# Redesigning a nanobody against a YbjN domain protein

The target is a YbjN domain-containing protein from Nevskiaceae, and the sequence here may be just one domain of it. The site of interest spans several beta strands and their adjoining loops.

Target sequence: MTATELLNSLSPDDVAEALRKAGYRASLGDTPSGPQIQSAAQGLGFFVAFGNELPSEVGRYADFSFHCWIAIEGSLPAGLIEGWNEGKRFARLFRRNQLLVLTMDVLVAGGVAPGNLQAQIEIWDRVIQDFLHHLKRPVSNSASSNASHGAPEAAPASAASA

Starting nanobody (VHH): EVQLQESGGGLVQAGGSLRLSCAASGSLSGIDSMGWYRQAPGKQREVVAVITSFGLEVYVDSVKGRFTISRDNAKNTVYLQMNSLKPEDTAVYYCNVDYPDSDRPSEWGKGTLVTVSS

A model of the two together, with the target as the first chain:
């Protein structure tokens, strides 16, 4: 590439290769919901799902998303999800049944520089790191961050038993 | 309109093993994930393990390293291999399927009892 060539779409192979170049394992497969890539970062499994397929180019997508799912044991600490969404950028956190779901969307429609995909992967790695720290911190009651001083590390929810 | 049939529950001594199976039949298109939940007497139903359509496995911390979820797509069956069982694993275990569309409610089996004696 000699100039600013823009990426307006990506194939699942493009994303899988970018993950591999960044040092992640990437297992690409087809599912009833479309192509997906299975991977892991820092001991957490994650997957990539693809969004809007271009009508004129089969197998090319305008967007994709990173997803990390965590099983909730017992009750979620009050304010865990709200604290993430209020205090963190790039990825949203929500509950789906007894799963805690972290999702980061990536759009390339309209064009991005070739290095953008690597930058998105770096952001996702940082998001996972922050998420692990967020899960290990004692979560204050909804009104105060100092309420649970000295609380021990917990799984996705700080309440261990019912 | 999915029908779920659990099997494999029973009585086992602590340290023992059991394998649960859940066969899904009916309208299977659109299933996003299959999983196992459990409910002990007087407690809320809670997740044990979930496996996505692509094979990503998610476990609650209390069973990691002891339980393994797996899926046979050809048979539309999900399995839960339970090793190193403890009395606190005693519960009714429910099979679950979930859908990507948030308007479609999850489907549940009738449950299979697992009793772990000390």
């Amino acid at each position: 590439m000699t100039a600013t060539e823009l990426l307006n779409s990506l194939s699942p192979d493009d994303v899988a290769e970018a993950l591999r170049k960044a040092g992640y394992r990437a297992s690409l497969g087809d599912t009833p919901s479309g192509p997906q890539i299975q991977s892991a970062a820092q001991g957490l499994g994650f997957f990539v799902a693809f969004g809007n397929e271009l009508p004129s180019e089969v197998g090319r997508y305008a967007d994709f998303s990173f997803h990390c799912w965590i099983a909730i044991e017992g009750s979620l600490p009050a304010g865990l999800i709200e604290g993430w969404n209020e205090g963190k950028r790039f990825a949203r956190l929500f509950r789906r049944n007894q799963l805690l779901v972290l999702t980061m969307d990536v759009l390339v429609a309209g064009g991005v520089a070739p290095g953008n995909l690597q930058a998105q992967i770096e952001i996702w790695d940082r998001v996972i790191q922050d998420f692990l720290h967020h899960l290990k911190r004692p979560v204050s009651n909804s009104a105060s961050s100092n309420a649970s001083h000295g609380a021990p590390e917990a799984a996705p929810a700080s309440a261990a038993s019912a | 309109e999915v029908q779920l049939q659990e099997s494999g529950g029973g009585l086992v001594q602590a340290g023992g093993s059991l394998r649960l199976s859940c066969a899904a039949s009916g309208s299977l298109s659109g299933i996003d994930s299959m999983g196992w939940y459990r409910q002990a007497p007087g407690k809320q139903r809670e997740v044990v393990a979930v496996i996505t359509s692509f094979g990503l496995e998610v476990y609650v911390d209390s069973v990691k390293g002891r339980f393994t979820i797996s899926r046979d797509n050809a048979k539309n069956t999900v399995y839960l291999q339970m090793n190193s069982l403890k009395p606190e694993d005693t519960a009714v275990y429910y099979c679950n399927v979930d859908y990507p569309d948030s308007d479609r409610p999850s489907e549940w089996g009738k449950g299979t009892l697992v009793t772990v004696s000390s």

All structures and binding effects described here are computed, not measured. Each candidate is built from the best design so far, called the reference, and compared with it. Numbering runs sequentially along each chain, with no antibody scheme.

## Candidate 1: V58→I

What does a slightly longer side chain do in the binder's CDR2 loop?

Prediction: V58→I reduces predicted binding. Neither design docks reliably, so contacts cannot explain why. The starting design remains the reference.

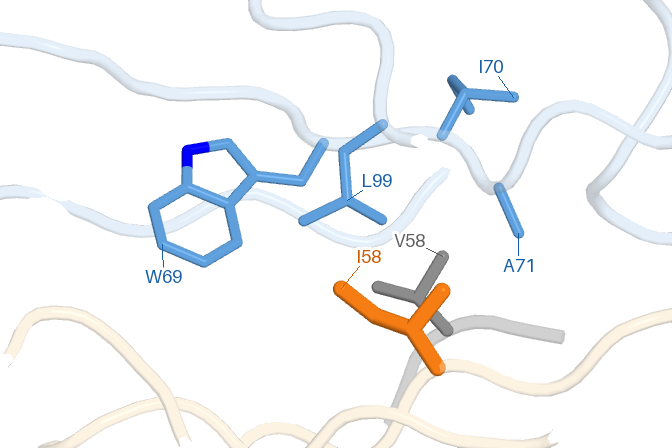
V58→I near target W69, I70, A71 and L99, with the old side chain gray, the new one orange and target residues blue. Only one of the repeated predictions is pictured each time, with dashes for its possible hydrogen bonds; the description keeps to bonds found in a majority of the models.

## Candidate 2: D32→W, F54→S, V58→M

What if CDR1 gains a tryptophan while CDR2 takes serine and methionine?

Prediction: The combination is inferior by the score. The binder's placement stays uncertain, and no single replacement can be blamed.

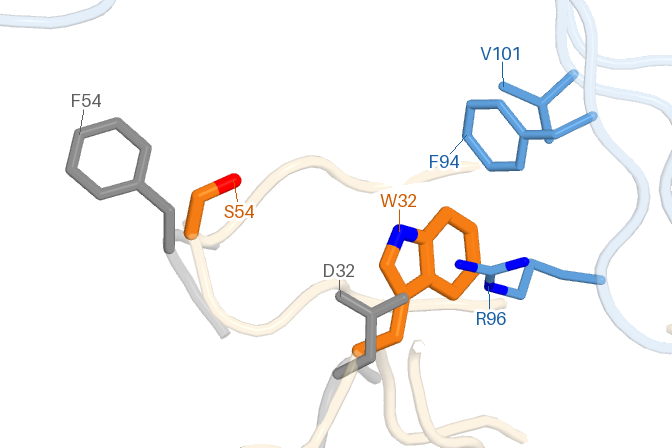
F54→S and D32→W with target F94, R96 and V101, the old binder overlaid on the new pose.

## Candidate 3: F54→Q

How does a polar amide compare with an aromatic ring in CDR2?

Prediction: F54→Q is predicted to weaken binding. With no trustworthy pose, the cause is unclear.

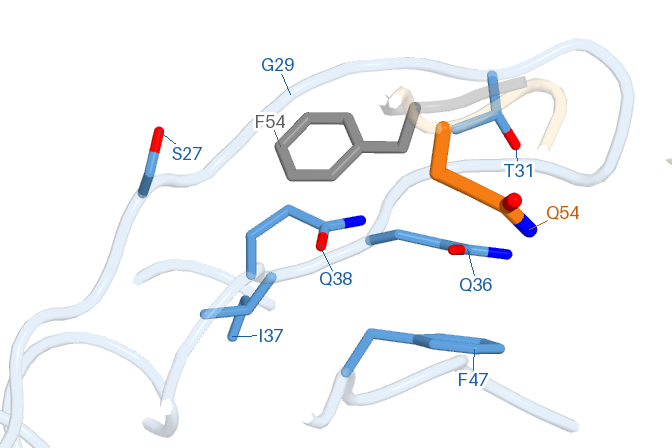
F54→Q near target T31, Q36, Q38 and F47.

## Candidate 4: Y59→V

What happens when a CDR2 tyrosine shrinks to valine?

Prediction: Predicted binding is reduced with Y59→V. Again, the models are too uncertain to supply a reason.

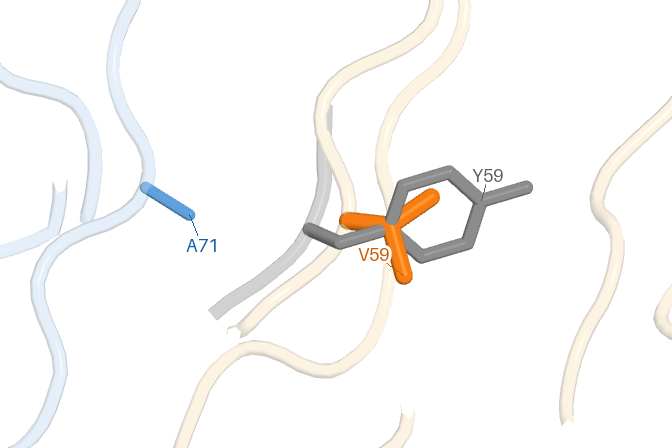
Y59→V beside target A71.

## Candidate 5: V58→A

What does trimming binder position 58 to a methyl group do?

Prediction: V58→A is inferior by the score. Valine outranks both a larger and a smaller relative, hinting at a size preference, though no dependable pose supports this.

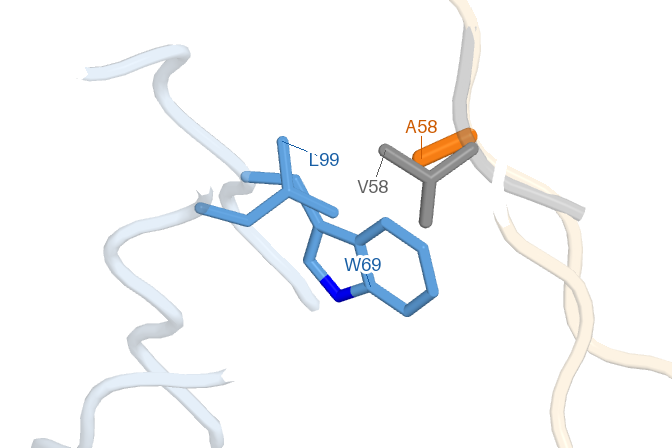
V58→A with target W69 and L99, the old binder overlaid on the new pose.

## Candidate 6: S33→Y, F54→H, S102→P

What follows from one replacement in each CDR?

Prediction: Together they greatly improve predicted binding, and this candidate becomes the reference.

A credible pose now emerges. Binder Y33 rests against target W69 and L99 and hydrogen-bonds to N97. Binder H54 nestles among target S33, Q36, F47 and A49, with a backbone hydrogen bond to Q38. Histidine, both aromatic and polar, plausibly suits this mixed patch. Binder P102 makes no consistent contact, but the replacements arrive together, so their contributions cannot be separated.

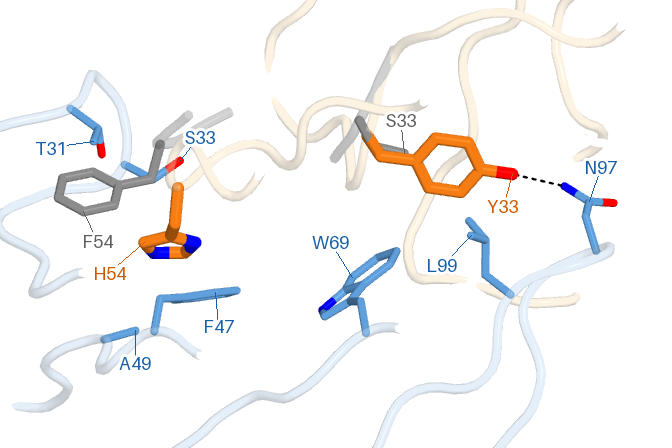
F54→H and S33→Y with target S33, F47, W69 and L99, the old binder overlaid on the new pose.

## Candidate 7: Y33→V

How does valine compare with the new CDR1 tyrosine?

Prediction: Y33→V leaves predicted binding essentially unchanged. Valine still meets target W69 but gives up L99 and the hydrogen bond to N97, while binder D32 loses touch with W69. Those contacts appear dispensable. The reference keeps Y33.

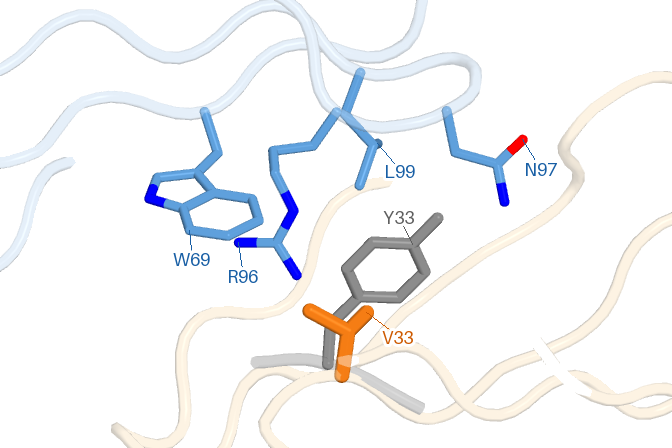
Y33→V among target W69, R96, N97 and L99.

## Candidate 8: L56→F

What if a CDR2 leucine becomes aromatic?

Prediction: L56→F is predicted to strengthen binding substantially and is carried forward.

Leucine lies against target G45, F47 and W69. Phenylalanine keeps those partners and adds F46, plus A159 near the target's C terminus. Binder H54 also gains a hydrogen bond to the backbone of target S33. A flat ring probably fits this aromatic surface more closely than branched leucine does.

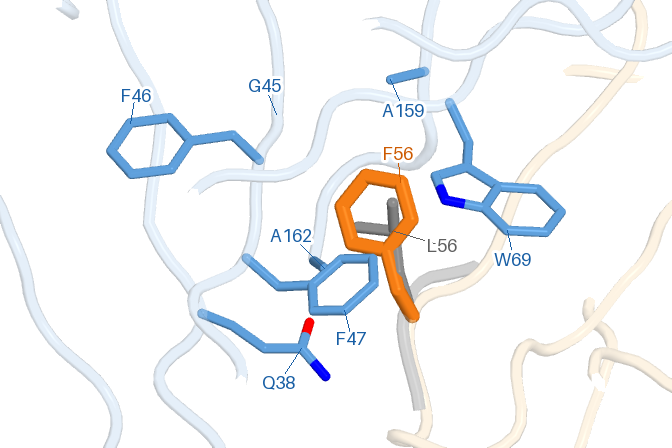
L56→F with target G45, F46, F47, W69 and A159.

## Candidate 9: Y33→V, P100→E

What does valine in CDR1 do alongside an acid in CDR3?

Prediction: The pair scores about level with the reference and is not kept. Binder V33 again retains only target W69. Binder E100, like the proline before it, merely grazes target R96, so the opposite charges yield no salt bridge.

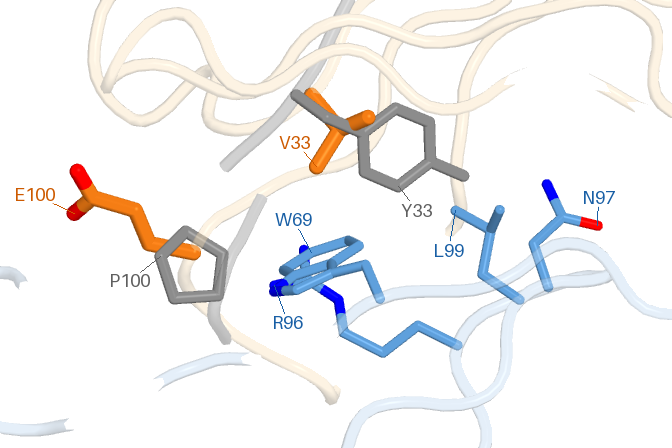
Y33→V and P100→E with target W69, R96, N97 and L99.

## Candidate 10: Y99→F

Does removing a hydroxyl group in CDR3 matter?

Prediction: Predicted binding is about the same with Y99→F. The backbone hydrogen bond from binder Y99 to target R96 gives way to a glancing contact, suggesting that this bond adds little. Tyrosine stays.

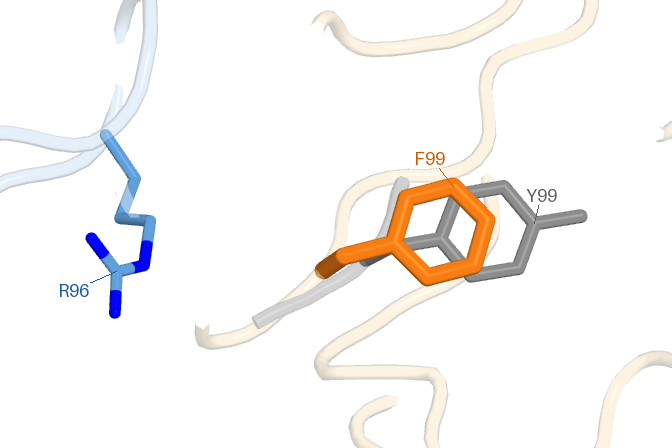
Y99→F beside target R96.

## Candidate 11: D32→L, G55→D

What if CDR1 loses an acid while CDR2 gains one?

Prediction: The pair is superior by the score and enters the reference.

Binder L32 gives up aspartate's salt bridge to target R96 but still lies against W69 and R96. Binder D55 preserves glycine's backbone hydrogen bond to target Q38 and adds contact with T31. Binder P100 also gains a backbone hydrogen bond to R96. These gains may outweigh the lost charge pair, although neither replacement is tested alone.

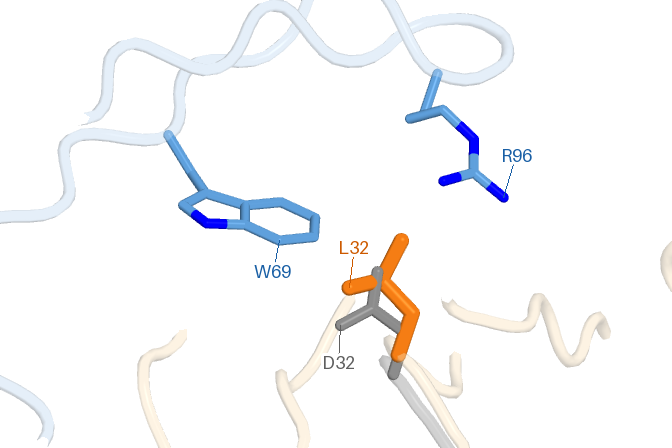
D32→L beside target W69 and R96.

## Candidate 12: N96→D, D98→Y, Y99→N

What comes of rearranging the acid, ring and amide in CDR3?

Prediction: Predicted binding is sharply reduced, and the reference stands.

Binder Y98 leans on target R96 but cannot form the salt bridge that D98 makes. Binder N99 loses the backbone bond to that arginine, and binder D96, like its predecessor, only brushes target N97. Since candidate 10 tolerates losing that backbone bond, the salt bridge is the likelier cause, though it is not isolated.

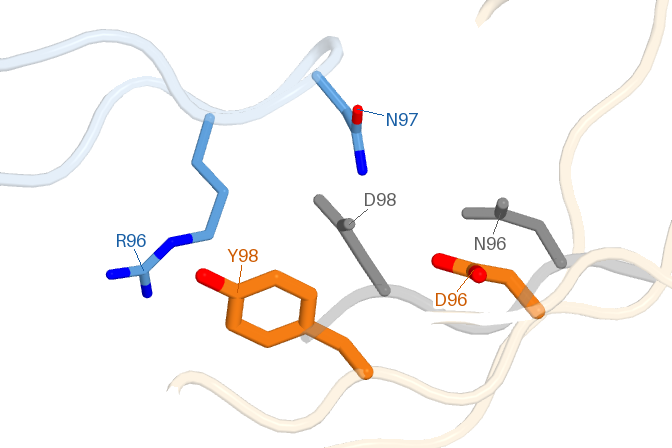
D98→Y and N96→D with target R96 and N97.

## Candidate 13: L32→D, H54→I, D55→G

What if binder positions 32 and 55 revert while 54 becomes isoleucine?

Prediction: This set is far inferior by the score and is dropped.

Binder D32 recovers its salt bridge to target R96, while G55 scarcely reaches target Q38. Binder I54 contacts target G29, T31, Q36 and Q38, losing histidine's hold on S33, F47 and A49. The decline exceeds the gain in candidate 11, which suggests that H54→I adds a cost of its own.

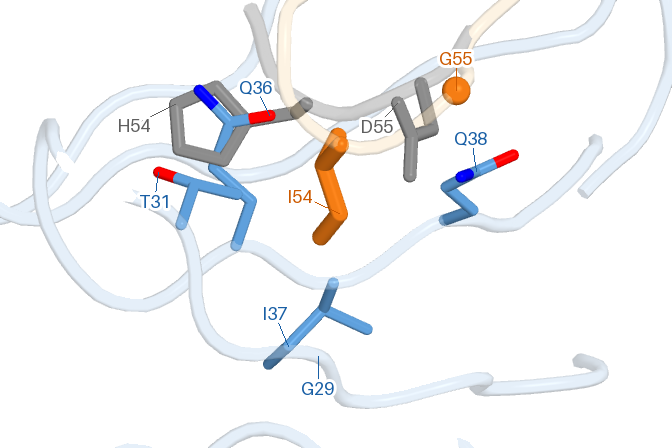
H54→I and D55→G with target G29, T31, Q36 and Q38, the old binder overlaid on the new pose.

## Candidate 14: Y33→F

How does the CDR1 ring fare without its hydroxyl?

Prediction: Y33→F makes no appreciable difference to predicted binding. Both rings cover target W69 and L99, and in this reference tyrosine already lacks its hydrogen bond to N97. Binder Y33 is retained.

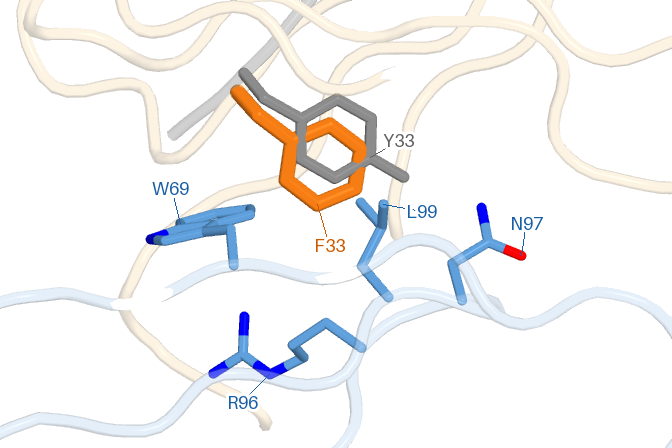
Y33→F among target W69, R96, N97 and L99.

## Candidate 15: H54→Y, Y59→I, P102→W

What do larger rings at binder positions 54 and 102 do, with isoleucine at 59?

Prediction: These replacements are predicted to weaken binding, so the reference holds.

The pose shifts. Binder Y54 hydrogen-bonds to target S27 and the L28 backbone but leaves S33, F47 and A49. Binder W102 adds contact with target F94 and a backbone bond to R96, while I59 stays peripheral. The new contacts may not compensate for the displaced ones, but no single replacement is shown to be responsible.

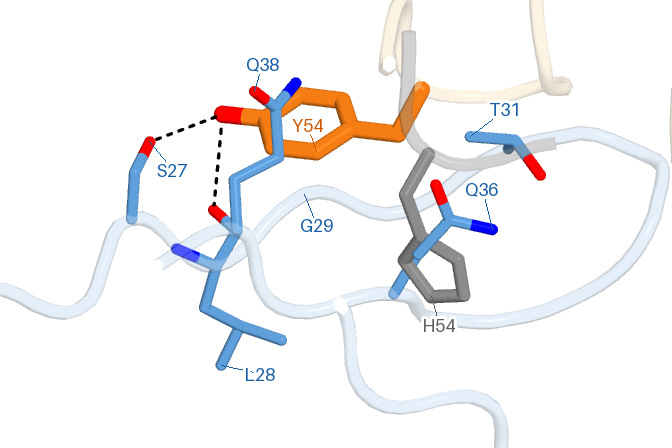
H54→Y with target S27, L28, Q36 and Q38, the old binder overlaid on the new pose.

## Candidate 16: F56→W, Y99→P

What happens with tryptophan in CDR2 and another proline in CDR3?

Prediction: The pair greatly reduces predicted binding and is not adopted.

Binder W56 keeps target G45, F46 and F47 but trades W69 for Q38, and binder D55 loses its backbone bond to Q38. Binder P99 preserves the backbone bond to target R96. Tryptophan may be too bulky here, although proline could also strain CDR3.

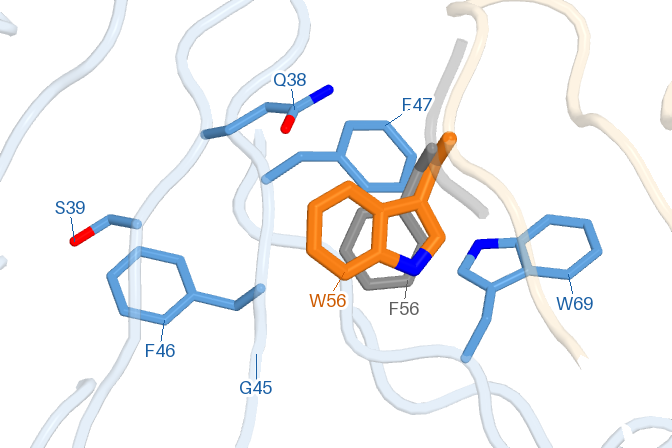
F56→W with target Q38, G45, F46, F47 and W69.

## The final design

Candidate 11 is the overall best, with predicted binding far above the start. It carries D32→L, S33→Y, F54→H, G55→D, L56→F and S102→P.

Final sequence: EVQLQESGGGLVQAGGSLRLSCAASGSLSGILYMGWYRQAPGKQREVVAVITSHDFEVYVDSVKGRFTISRDNAKNTVYLQMNSLKPEDTAVYYCNVDYPDPDRPSEWGKGTLVTVSS

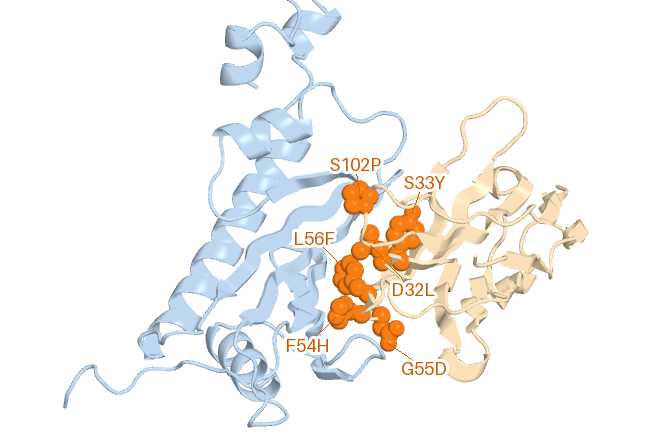
The final complex, with the target pale blue, the binder pale orange and side chains that differ from the start as orange spheres.

## What this target wants from a binder

The predictions favor hydrophobic coverage around target W69, which binder L32, Y33, T52, F56 and V58 all contact. Phenylalanine at binder position 56 has the clearest support, bridging target F47 and W69. Position 33 is more forgiving, accepting tyrosine, phenylalanine or valine. Valine is favored at 58, though that evidence comes from designs with uncertain poses.

At the polar edge, the models favor binder H54, which combines packing with a hydrogen bond to the target S33 backbone. D55, favored jointly with L32, meets target T31 and Q38. In CDR3, an acid at binder position 98 appears to suit target R96, while framework residues Y37 and V47 extend the interface to target Q98.

The predictions argue against isoleucine or tyrosine at binder position 54, tryptophan at 56 and removing the acid at 98, with the caveat that each is tested only alongside other replacements.